User: Let's work through a minibinder designed against the hyaluronidase of Clostridium perfringens, taking one trial at a time. The target chain, which may be a single domain of the enzyme, is: KGIDPFTNPRTVKITASSEETSGENAPASFASDGDMNTFWHSKWSSPAHEGPHHLTLELDNVYEINKVKYAPRQDSKNGRITGYKVSVSLDGENFTEVKTGTLEDNAAIKFIEFDSVDAKYVRLDVTDSVSDQANGRGKFATAAEVNVHG
The 76-residue starting design is: QMSLPELIERMVSLMTDDDRLAFAEQFEEFRREFRSKNGRAPDDDAIIRFLFRFIMRHDPSEEITQLFNNYVQSLQ

Modelled complex:
């Protein structure tokens, strides 16, 4: 743990169920750029993708991990994740669920902790999200940063 | 009501020796790069962004992260 590059998982690719890149600049890669003021947003411009939503992190190796950190979008609660499922995989095809739960509706960095597991891929499924738009609950997903740790 | 220097002091006091060295090196590099690019010392917003990046990349501890969370929430 800490700063040793051989013990800290390194995300080399992040993909999403959908991403907004025409109505605003909010691709999945902005959830792995280390910037609290950029974010991934699910596609909201036409044709919109109103769910199911997910992000998948591909790590540069297999790591023993026990935690996902989720930093919500900071300038709006639109798409803020409040329900989740975390799954892991060694091959990117066969995923095993390791945790489900809920997260508080605030902008704080969130921790999702689970029993240690080997992973090369980590998937975060959104089972609920909030919005400041009327009837927007569950339609959107956003993340300023998602990372994994062991 | 905690100040930003006070937050940093508390975060550093909870770090391991290795994390303290990494933090000090990266913070100084950030300060030098910011000054080179912008012609001035980093303001509080820039420092908060650096702290966020460090926490998300290096996972210093849950306690340190919660200090940061509490600080940011107190600004809103």
């Amino acid at each position: 743990k800490g700063i040793d590059p051989f013990t800290n998982p390194r995300t080399v690719k992040i993909t999403a169920s959908s991403e907004e890149t025409s109505g605003e600049n909010a691709p999945a890669s902005f959830a792995s750029d280390g910037d609290m003021n950029t974010f991934w947003h699910s596609k909201w411009s036409s044709p919109a993708h109103e769910g199911p939503h997910h992000l998948t992190l591909e790590l540069d190796n297999v790591y023993e991990i026990n935690k996902v950190k989720y930093a919500p979008r900071q300038d709006s609660k639109n798409g803020r994740i409040t329900g989740y499922k975390v799954s892991v995989s060694l091959d990117g095809e066969n995923f095993t669920e390791v945790k489900t739960g809920t997260l508080e509706d605030n902008a704080a960095i969130k921790f999702i902790e689970f029993d240690s597991v080997d992973a090369k891929y980590v998937r975060l499924d959104v089972t609920d999200s909030v919005s400041d738009q009327a009837n927007g609950r569950g339609k959107f997903a956003t993340a300023a940063e998602v990372n994994v740790h062991g | 009501q905690m100040s930003l220097p006070e937050l940093i002091e508390r975060m550093v006091s909870l770090m391991t020796d290795d994390d303290r060295l990494a933090f000090a090196e990266q913070f100084e590099e950030f300060r030098r790069e910011f000054r080179s690019k912008n012609g001035r010392a980093p303001d509080d917003d820039a420092i908060i962004r650096f702290l966020f990046r460090f926490i998300m990349r290096h996972d210093p501890s849950e306690e340190i992260t919660q200090l940061f969370n509490n600080y940011v929430q107190s600004l809103q």
How does the starting design sit on the target?

Advisor: Every structure here, and every effect on binding, is a computer prediction and not a measurement. In the model, the binder uses mainly helix 3, the loop after it, and helix 4. F52 on helix 3 is the most buried contact, lying against the target's G34, D35, M36, A71, I109 and E145. Near it, I48 and R49 touch the target's M36, R53 touches G34, and M56 reaches K69, A71, I109 and E145. In the loop, D59 forms salt bridges with the target's K67 and K69. On helix 4, E62 lies on F111 and close to the like-charged E113, T65 touches I109 and F111, F68 touches I109, and N69 packs on A108 and I109 while its side chain hydrogen-bonds to the backbone of I109. This design is the first parent, and a mutation is carried forward only if its trial beats the parent.

User: Start with F52, in the middle of helix 3. True or false: F52Y would boost the binder's affinity for the target.

Advisor: False; predicted affinity goes down, and by a large margin. The parent stays. F52 fills a mostly nonpolar site between the target's M36, A71 and I109, with G34, D35 and E145 at its edges. With Y52 the model settles on no reliable pose, so there are no new contacts to read. Tyrosine keeps the aromatic ring but adds a polar hydroxyl, which probably suits such a snug site poorly.

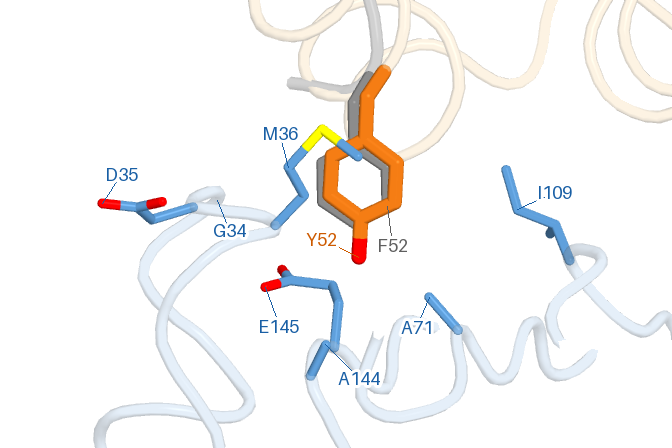
F52Y in close-up, with the old side chain in gray, the new one in orange and the target's G34, D35, M36, A71, I109, A144 and E145 in blue. Each close-up shows one of several predicted models, with close polar atoms joined by dashes; a bond that most other predictions lack is treated as absent in the text.

User: Next is R57, near the end of helix 3. Would R57K be considered an affinity-maturing change?

Advisor: No, it is predicted to erode affinity. The parent stays. R57 sits near the target's R10, a like charge. K57 is no longer listed beside R10, but all it gains is glancing contact with the target's F6, N8, N147 and H149. Lysine is still positively charged, so the character of the position hardly changes, and the contacts don't really explain the loss.

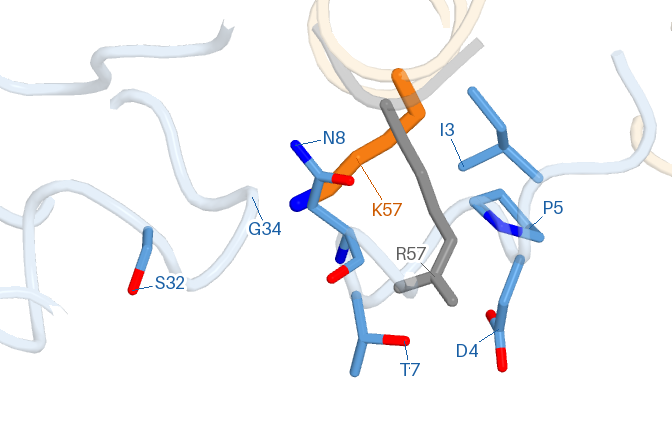
R57K in close-up, with the target's I3, D4, P5, T7, N8, S32 and G34.

User: What about R49, one turn before F52 on helix 3? In the computational model, does R49K tighten or loosen the complex with the target?

Advisor: It loosens the modelled complex, so the parent is unchanged. R49 rests on the target's M36 and N37, while K49 only grazes them. The neighbouring I48 also loses its contact with M36. A new hydrogen bond from the backbone of the binder's R57 to the target's N8 doesn't make up for this. Lysine lacks arginine's broad, flat end group, which may be why it covers M36 less well.

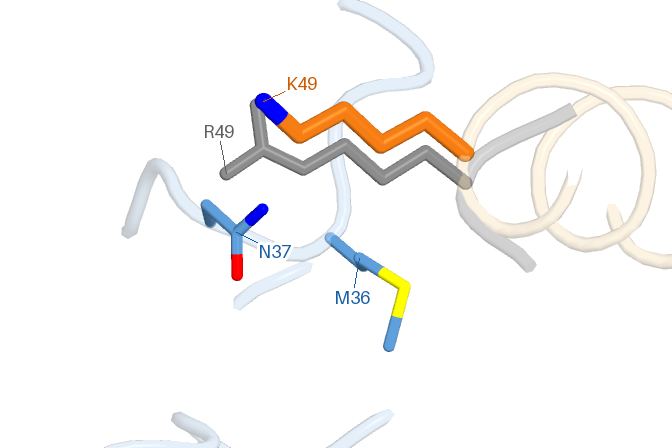
R49K in close-up, with the target's M36 and N37.

User: Same position, but a shorter, uncharged side chain. Is R49N tolerated without loss of affinity?

Advisor: Yes, and predicted affinity even improves, by a large margin. R49N is kept, and the design carrying it becomes the parent. In place of arginine's packing on the target's M36 and N37, the N49 side chain hydrogen-bonds to D35 and to the backbone of M36, and it also packs on D35. On helix 4, F68 now touches M36 as well. A likely reason is that asparagine is compact and polar, which suits a loop offering both an acidic side chain and exposed backbone.

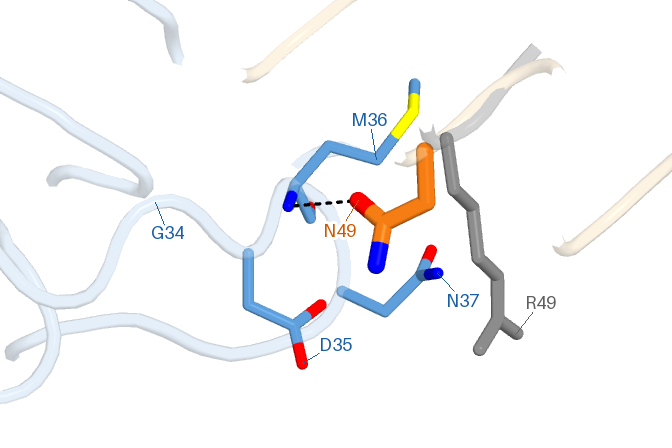
R49N in close-up, with the target's G34, D35, M36 and N37.

User: Now to E62, at the start of helix 4. True or false: E62R would boost the binder's affinity for the target.

Advisor: True; predicted affinity goes up. E62R joins R49N in the new parent. E62 lies on the target's F111 but close to E113, negative beside negative. R62 keeps the contact with F111 and forms a salt bridge with E113. The binder's T65 also gains a hydrogen bond to the target's K69. Trading a repulsion for an attraction is the probable cause.

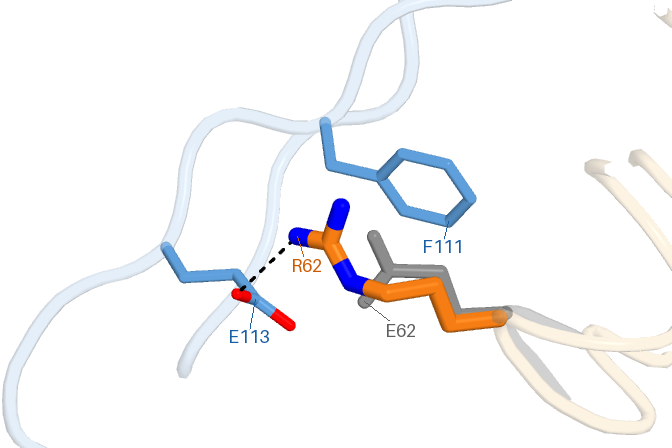
E62R in close-up, with the target's F111 and E113.

User: Here is a group of four, three of them at positions that touch the target's charged or loop residues. Would N49D+R53K+D59Y+F68Y be considered an affinity-maturing change?

Advisor: No, it is predicted to erode affinity severely, and the parent stays. In the parent, N49 hydrogen-bonds to the target's D35 and the backbone of M36, R53 packs on G34, D59 forms salt bridges with K67 and K69, and F68 touches M36 and I109. The combined variant gives no trustworthy pose, so its contacts can't be compared. D59Y removes the negative charge that faces two lysines, and N49D puts an acid near the target's D35. Either could hurt, but the trial can't divide the blame among the four.

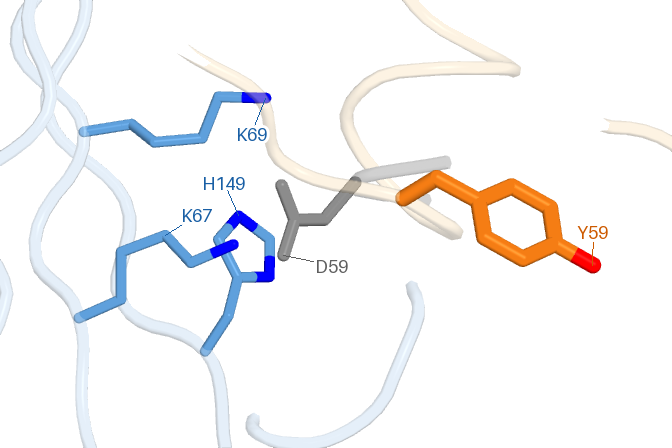
D59Y laid onto the earlier design's pose, with the target's K67, K69 and H149.

User: Another group, spread over the binder: D43 in a loop, R57 on helix 3, P60 in the loop after it, and V72 on helix 4. In the computational model, does D43S+R57F+P60L+V72M tighten or loosen the complex with the target?

Advisor: It tightens the modelled complex, and all four mutations enter the new parent. R57 had been packing on the target's F6 and hydrogen-bonding to the backbone of D33; F57 packs on G34 instead. L60 lightly touches K69 and F111, M72 lightly touches M36, and S43, like D43, has no steady contact. The backbone of the binder's H58 gains a hydrogen bond to K69. There are losses too: D59 keeps its salt bridge with K67 but not the one with K69, and T65 loses its hydrogen bond to K69. The added nonpolar surface may help, but the contacts don't settle which mutation matters.

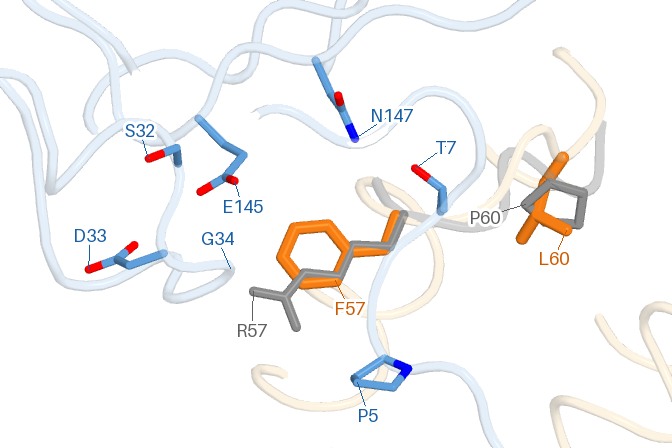
R57F and P60L in close-up, with the target's P5, T7, S32, D33, G34, E145 and N147.

User: R53 is one turn after N49 on helix 3. Is R53S tolerated without loss of affinity?

Advisor: Yes, tolerated, with predicted affinity about unchanged. It is no improvement, so the parent keeps R53. The arginine packs on the target's G34. The much smaller S53 still packs there, and its side chain adds a hydrogen bond to the G34 backbone. That polar contact plausibly offsets the lost bulk, and arginine's charge seems to be dispensable here.

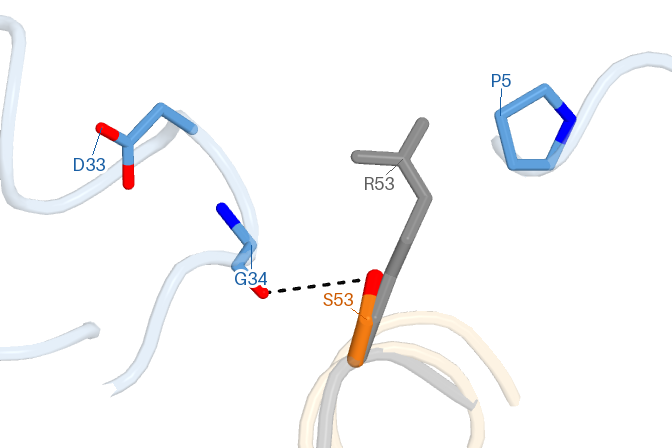
R53S in close-up, with the target's P5, D33 and G34.

User: Back to F52, this time with a nonpolar residue that has no ring. True or false: F52L would boost the binder's affinity for the target.

Advisor: False; predicted affinity goes down, again by a large margin, and the parent stays. F52 touches the target's G34, D35, M36, A71, I109 and E145, whereas L52 keeps only M36 and I109. The binder's I55 picks up a contact with I109, which is small compensation. Leucine is greasy enough but smaller and not aromatic, so it probably leaves the site underfilled.

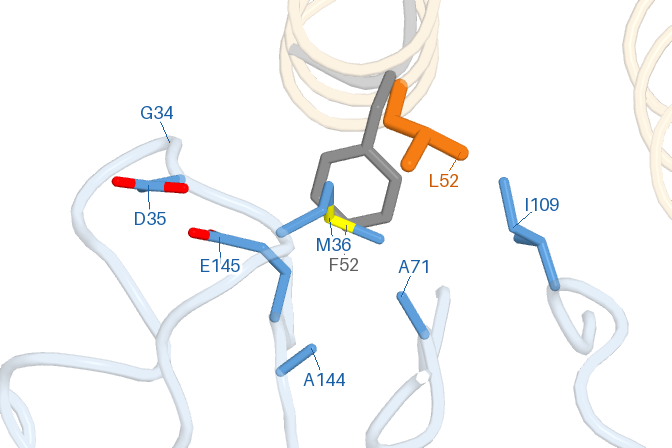
F52L in close-up, with the target's G34, D35, M36, A71, I109, A144 and E145.

User: Now four together, three on helix 3 and one on helix 4. Would I48V+R53E+I55V+N69V be considered an affinity-maturing change?

Advisor: No, predicted affinity is heavily eroded, and the parent stays. In the parent, I48 packs on the target's M36, R53 packs on G34, the I55 backbone hydrogen-bonds to K69, and the N69 side chain hydrogen-bonds to the backbone of I109. No dependable pose comes out for the variant. Valine at 69 can't make that side-chain hydrogen bond, and R53E brings a negative charge near the target's D35. Both are plausible faults, but neither is isolated here.

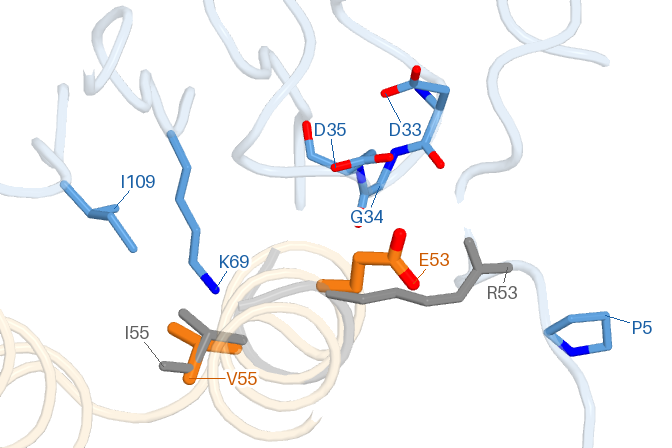
R53E and I55V laid onto the earlier design's pose, with the target's P5, D33, G34, D35, K69 and I109.

User: F68 sits on helix 4, facing the target's I109. In the computational model, does F68G tighten or loosen the complex with the target?

Advisor: It loosens the modelled complex, and the parent stays. F68 packs on I109, while G68 has no steady contact with the target at all. The simplest inference is lost nonpolar contact, since glycine has no side chain to cover the isoleucine. Glycine also tends to weaken helices, which may add to the harm.

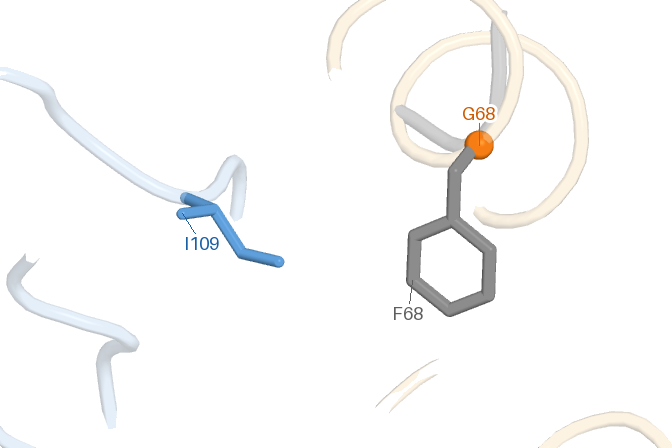
F68G in close-up, with the target's I109.

User: I55, on helix 3, becomes polar in the next trial. Is I55Q tolerated without loss of affinity?

Advisor: Yes, tolerated, with predicted affinity about level; the parent keeps I55. The binder's link here is a hydrogen bond from the backbone of residue 55 to the target's K69, and Q55 retains it while also packing on I109. Because the backbone makes the bond, the side chain is probably freer to vary.

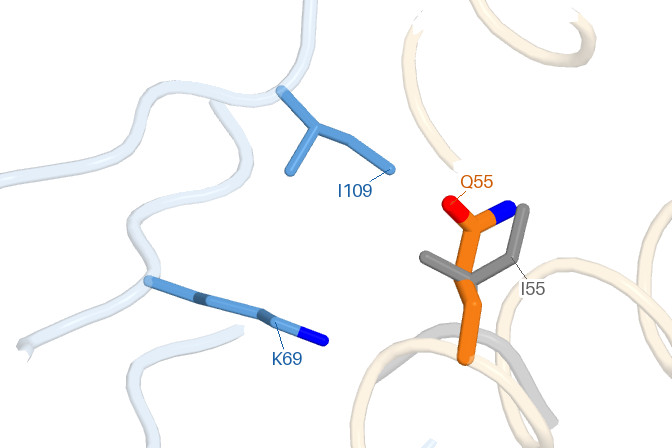
I55Q in close-up, with the target's K69 and I109.

User: Another set of four, from helix 2 to the loop before helix 4. True or false: Q26M+N49D+I55F+L60F would boost the binder's affinity for the target.

Advisor: False; predicted affinity goes down by a large margin, and the parent stays. The clearest change is at 49. N49 hydrogen-bonds to the target's D35 and the backbone of M36, but D49 only brushes M36 and N37. An acid facing D35 would be expected to repel it. Elsewhere little shifts: M26 grazes I3, F55 keeps the backbone hydrogen bond to K69, and F60 keeps a light touch on K69 but not on F111. N49D is the likeliest culprit, though the set doesn't prove it.

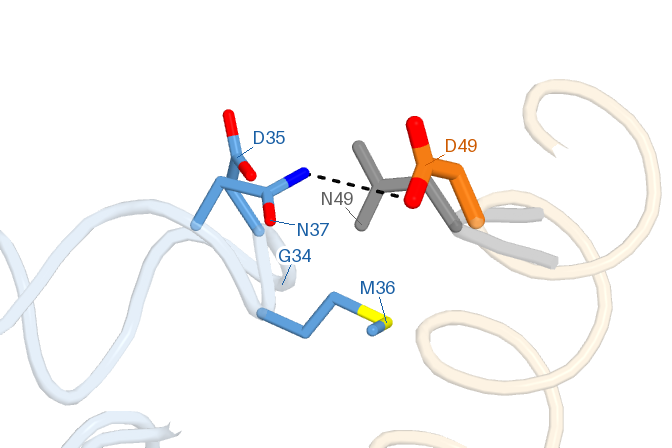
N49D in close-up, with the target's G34, D35, M36 and N37.

User: L60 came in with the earlier group of four. Would L60A be considered an affinity-maturing change?

Advisor: No, predicted affinity stays about flat, so the parent keeps L60. The leucine only lightly touches the target's K69 and F111. With A60, the backbone at that position hydrogen-bonds to K69, and the backbone of the binder's H58 gains a hydrogen bond to H149. Leucine's extra bulk seems to contribute little, probably because it was never well buried.

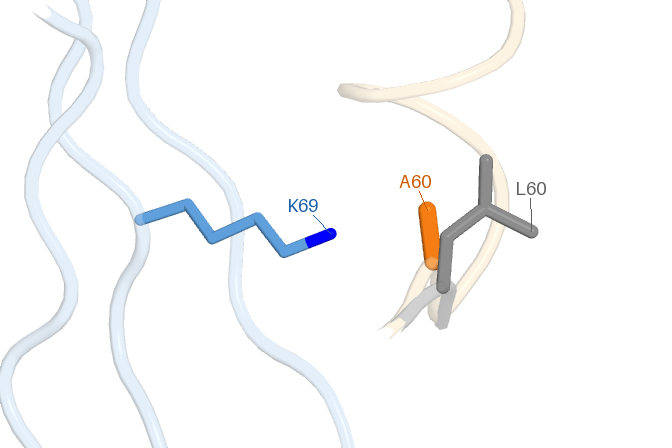
L60A in close-up, with the target's K69.

User: Next, four positions at the heart of the interface. In the computational model, does I48M+F52R+I55H+F68D tighten or loosen the complex with the target?

Advisor: It loosens the modelled complex drastically, and the parent stays. M48 and D68 have no steady contact, where I48 packed on the target's M36 and F68 on I109. R52 keeps M36 and I109 and hydrogen-bonds to Q74, but loses G34, D35, A71 and E145. The binder's N49, itself unchanged, loses its hydrogen bond to D35. H55 still holds K69 through its backbone. Charged side chains at two nonpolar contacts are the likely problem, though the shares can't be separated.

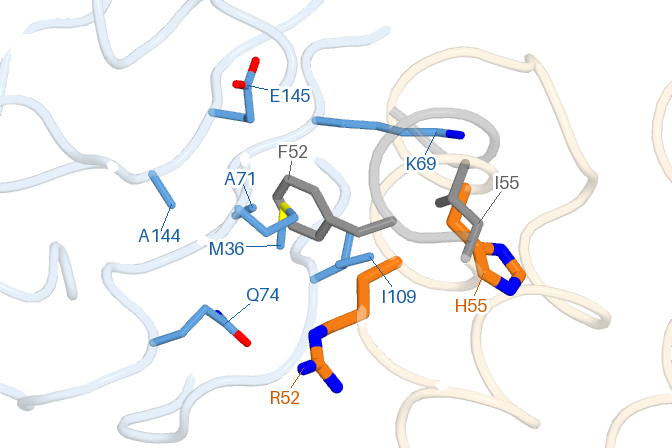
F52R and I55H in close-up, with the target's M36, K69, A71, Q74, I109, A144 and E145.

User: And R53 once more, now with a small nonpolar residue. Is R53V tolerated without loss of affinity?

Advisor: No, some affinity is predicted to be lost, and the parent stays. V53 still packs on the target's G34, as R53 does. The damage shows up next door: N49 loses its hydrogen bond to D35 and its packing there, and F52 loses contact with G34. Valine can't form side-chain hydrogen bonds as serine can, which may make it a poorer fit beside this loop.

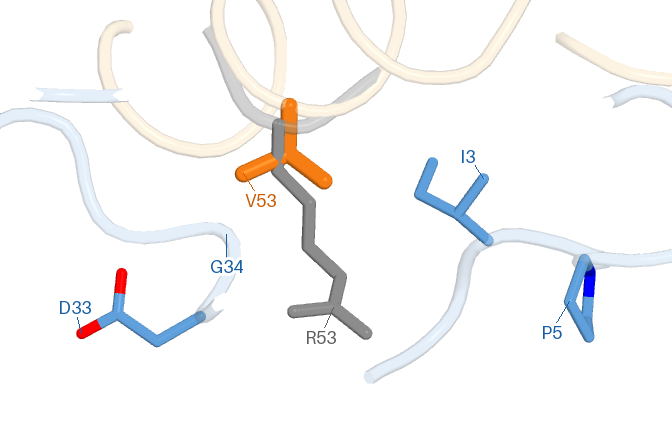
R53V in close-up, with the target's I3, P5, D33 and G34.

User: Which design stands at the end, and what does it carry?

Advisor: The best is the parent that emerged from D43S+R57F+P60L+V72M, which also carries R49N and E62R. It is predicted to bind far better than the starting design, and its modelled interface is confident. Whether it binds in reality is unknown.
Its sequence is: QMSLPELIERMVSLMTDDDRLAFAEQFEEFRREFRSKNGRAPSDDAIINFLFRFIMFHDLSREITQLFNNYMQSLQ

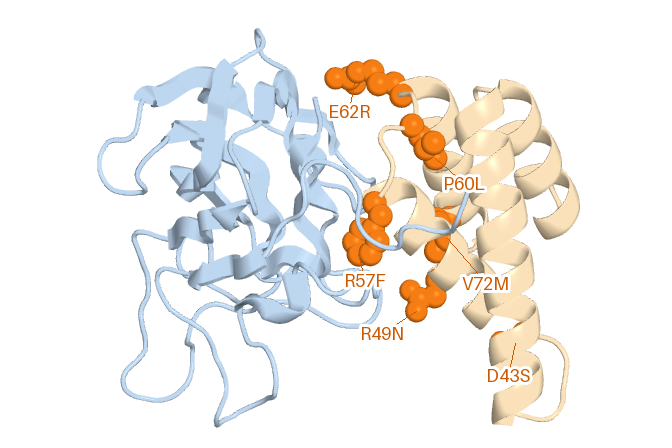
The whole final complex, with the target in pale blue, the binder in pale orange and the side chains that differ from the start as orange spheres.

User: So what does this target want from a binder?

Advisor: The predictions favor a nonpolar core with well-placed polar contacts around it. At 52, keep phenylalanine: tyrosine and leucine each cost a lot, and arginine fared badly within a group. At 68, a nonpolar side chain that covers the target's I109 is favored, since glycine loses affinity; tyrosine and aspartate failed only in groups.

At 49, a compact, uncharged polar residue suits the target's D35 and the backbone of M36. Asparagine far outdoes arginine, lysine is worse still, and aspartate appears in two failed groups. At 62, a positive charge answers the target's E113 while still covering F111. At 59, a negative charge facing the target's K67 looks worth keeping, though its replacement was tried only in a group.

Some positions are more forgiving. Arginine and serine do equally well at 53, but valine does not. Isoleucine and glutamine are equivalent at 55, where the backbone holds the target's K69. Leucine and alanine are equivalent at 60. At 57, lysine is worse than arginine, while phenylalanine arrived in a successful group, so its own share is unknown.

Above all, avoid underfilling the site around F52, placing charge in the nonpolar core, or setting an acid against the target's D35 or E113.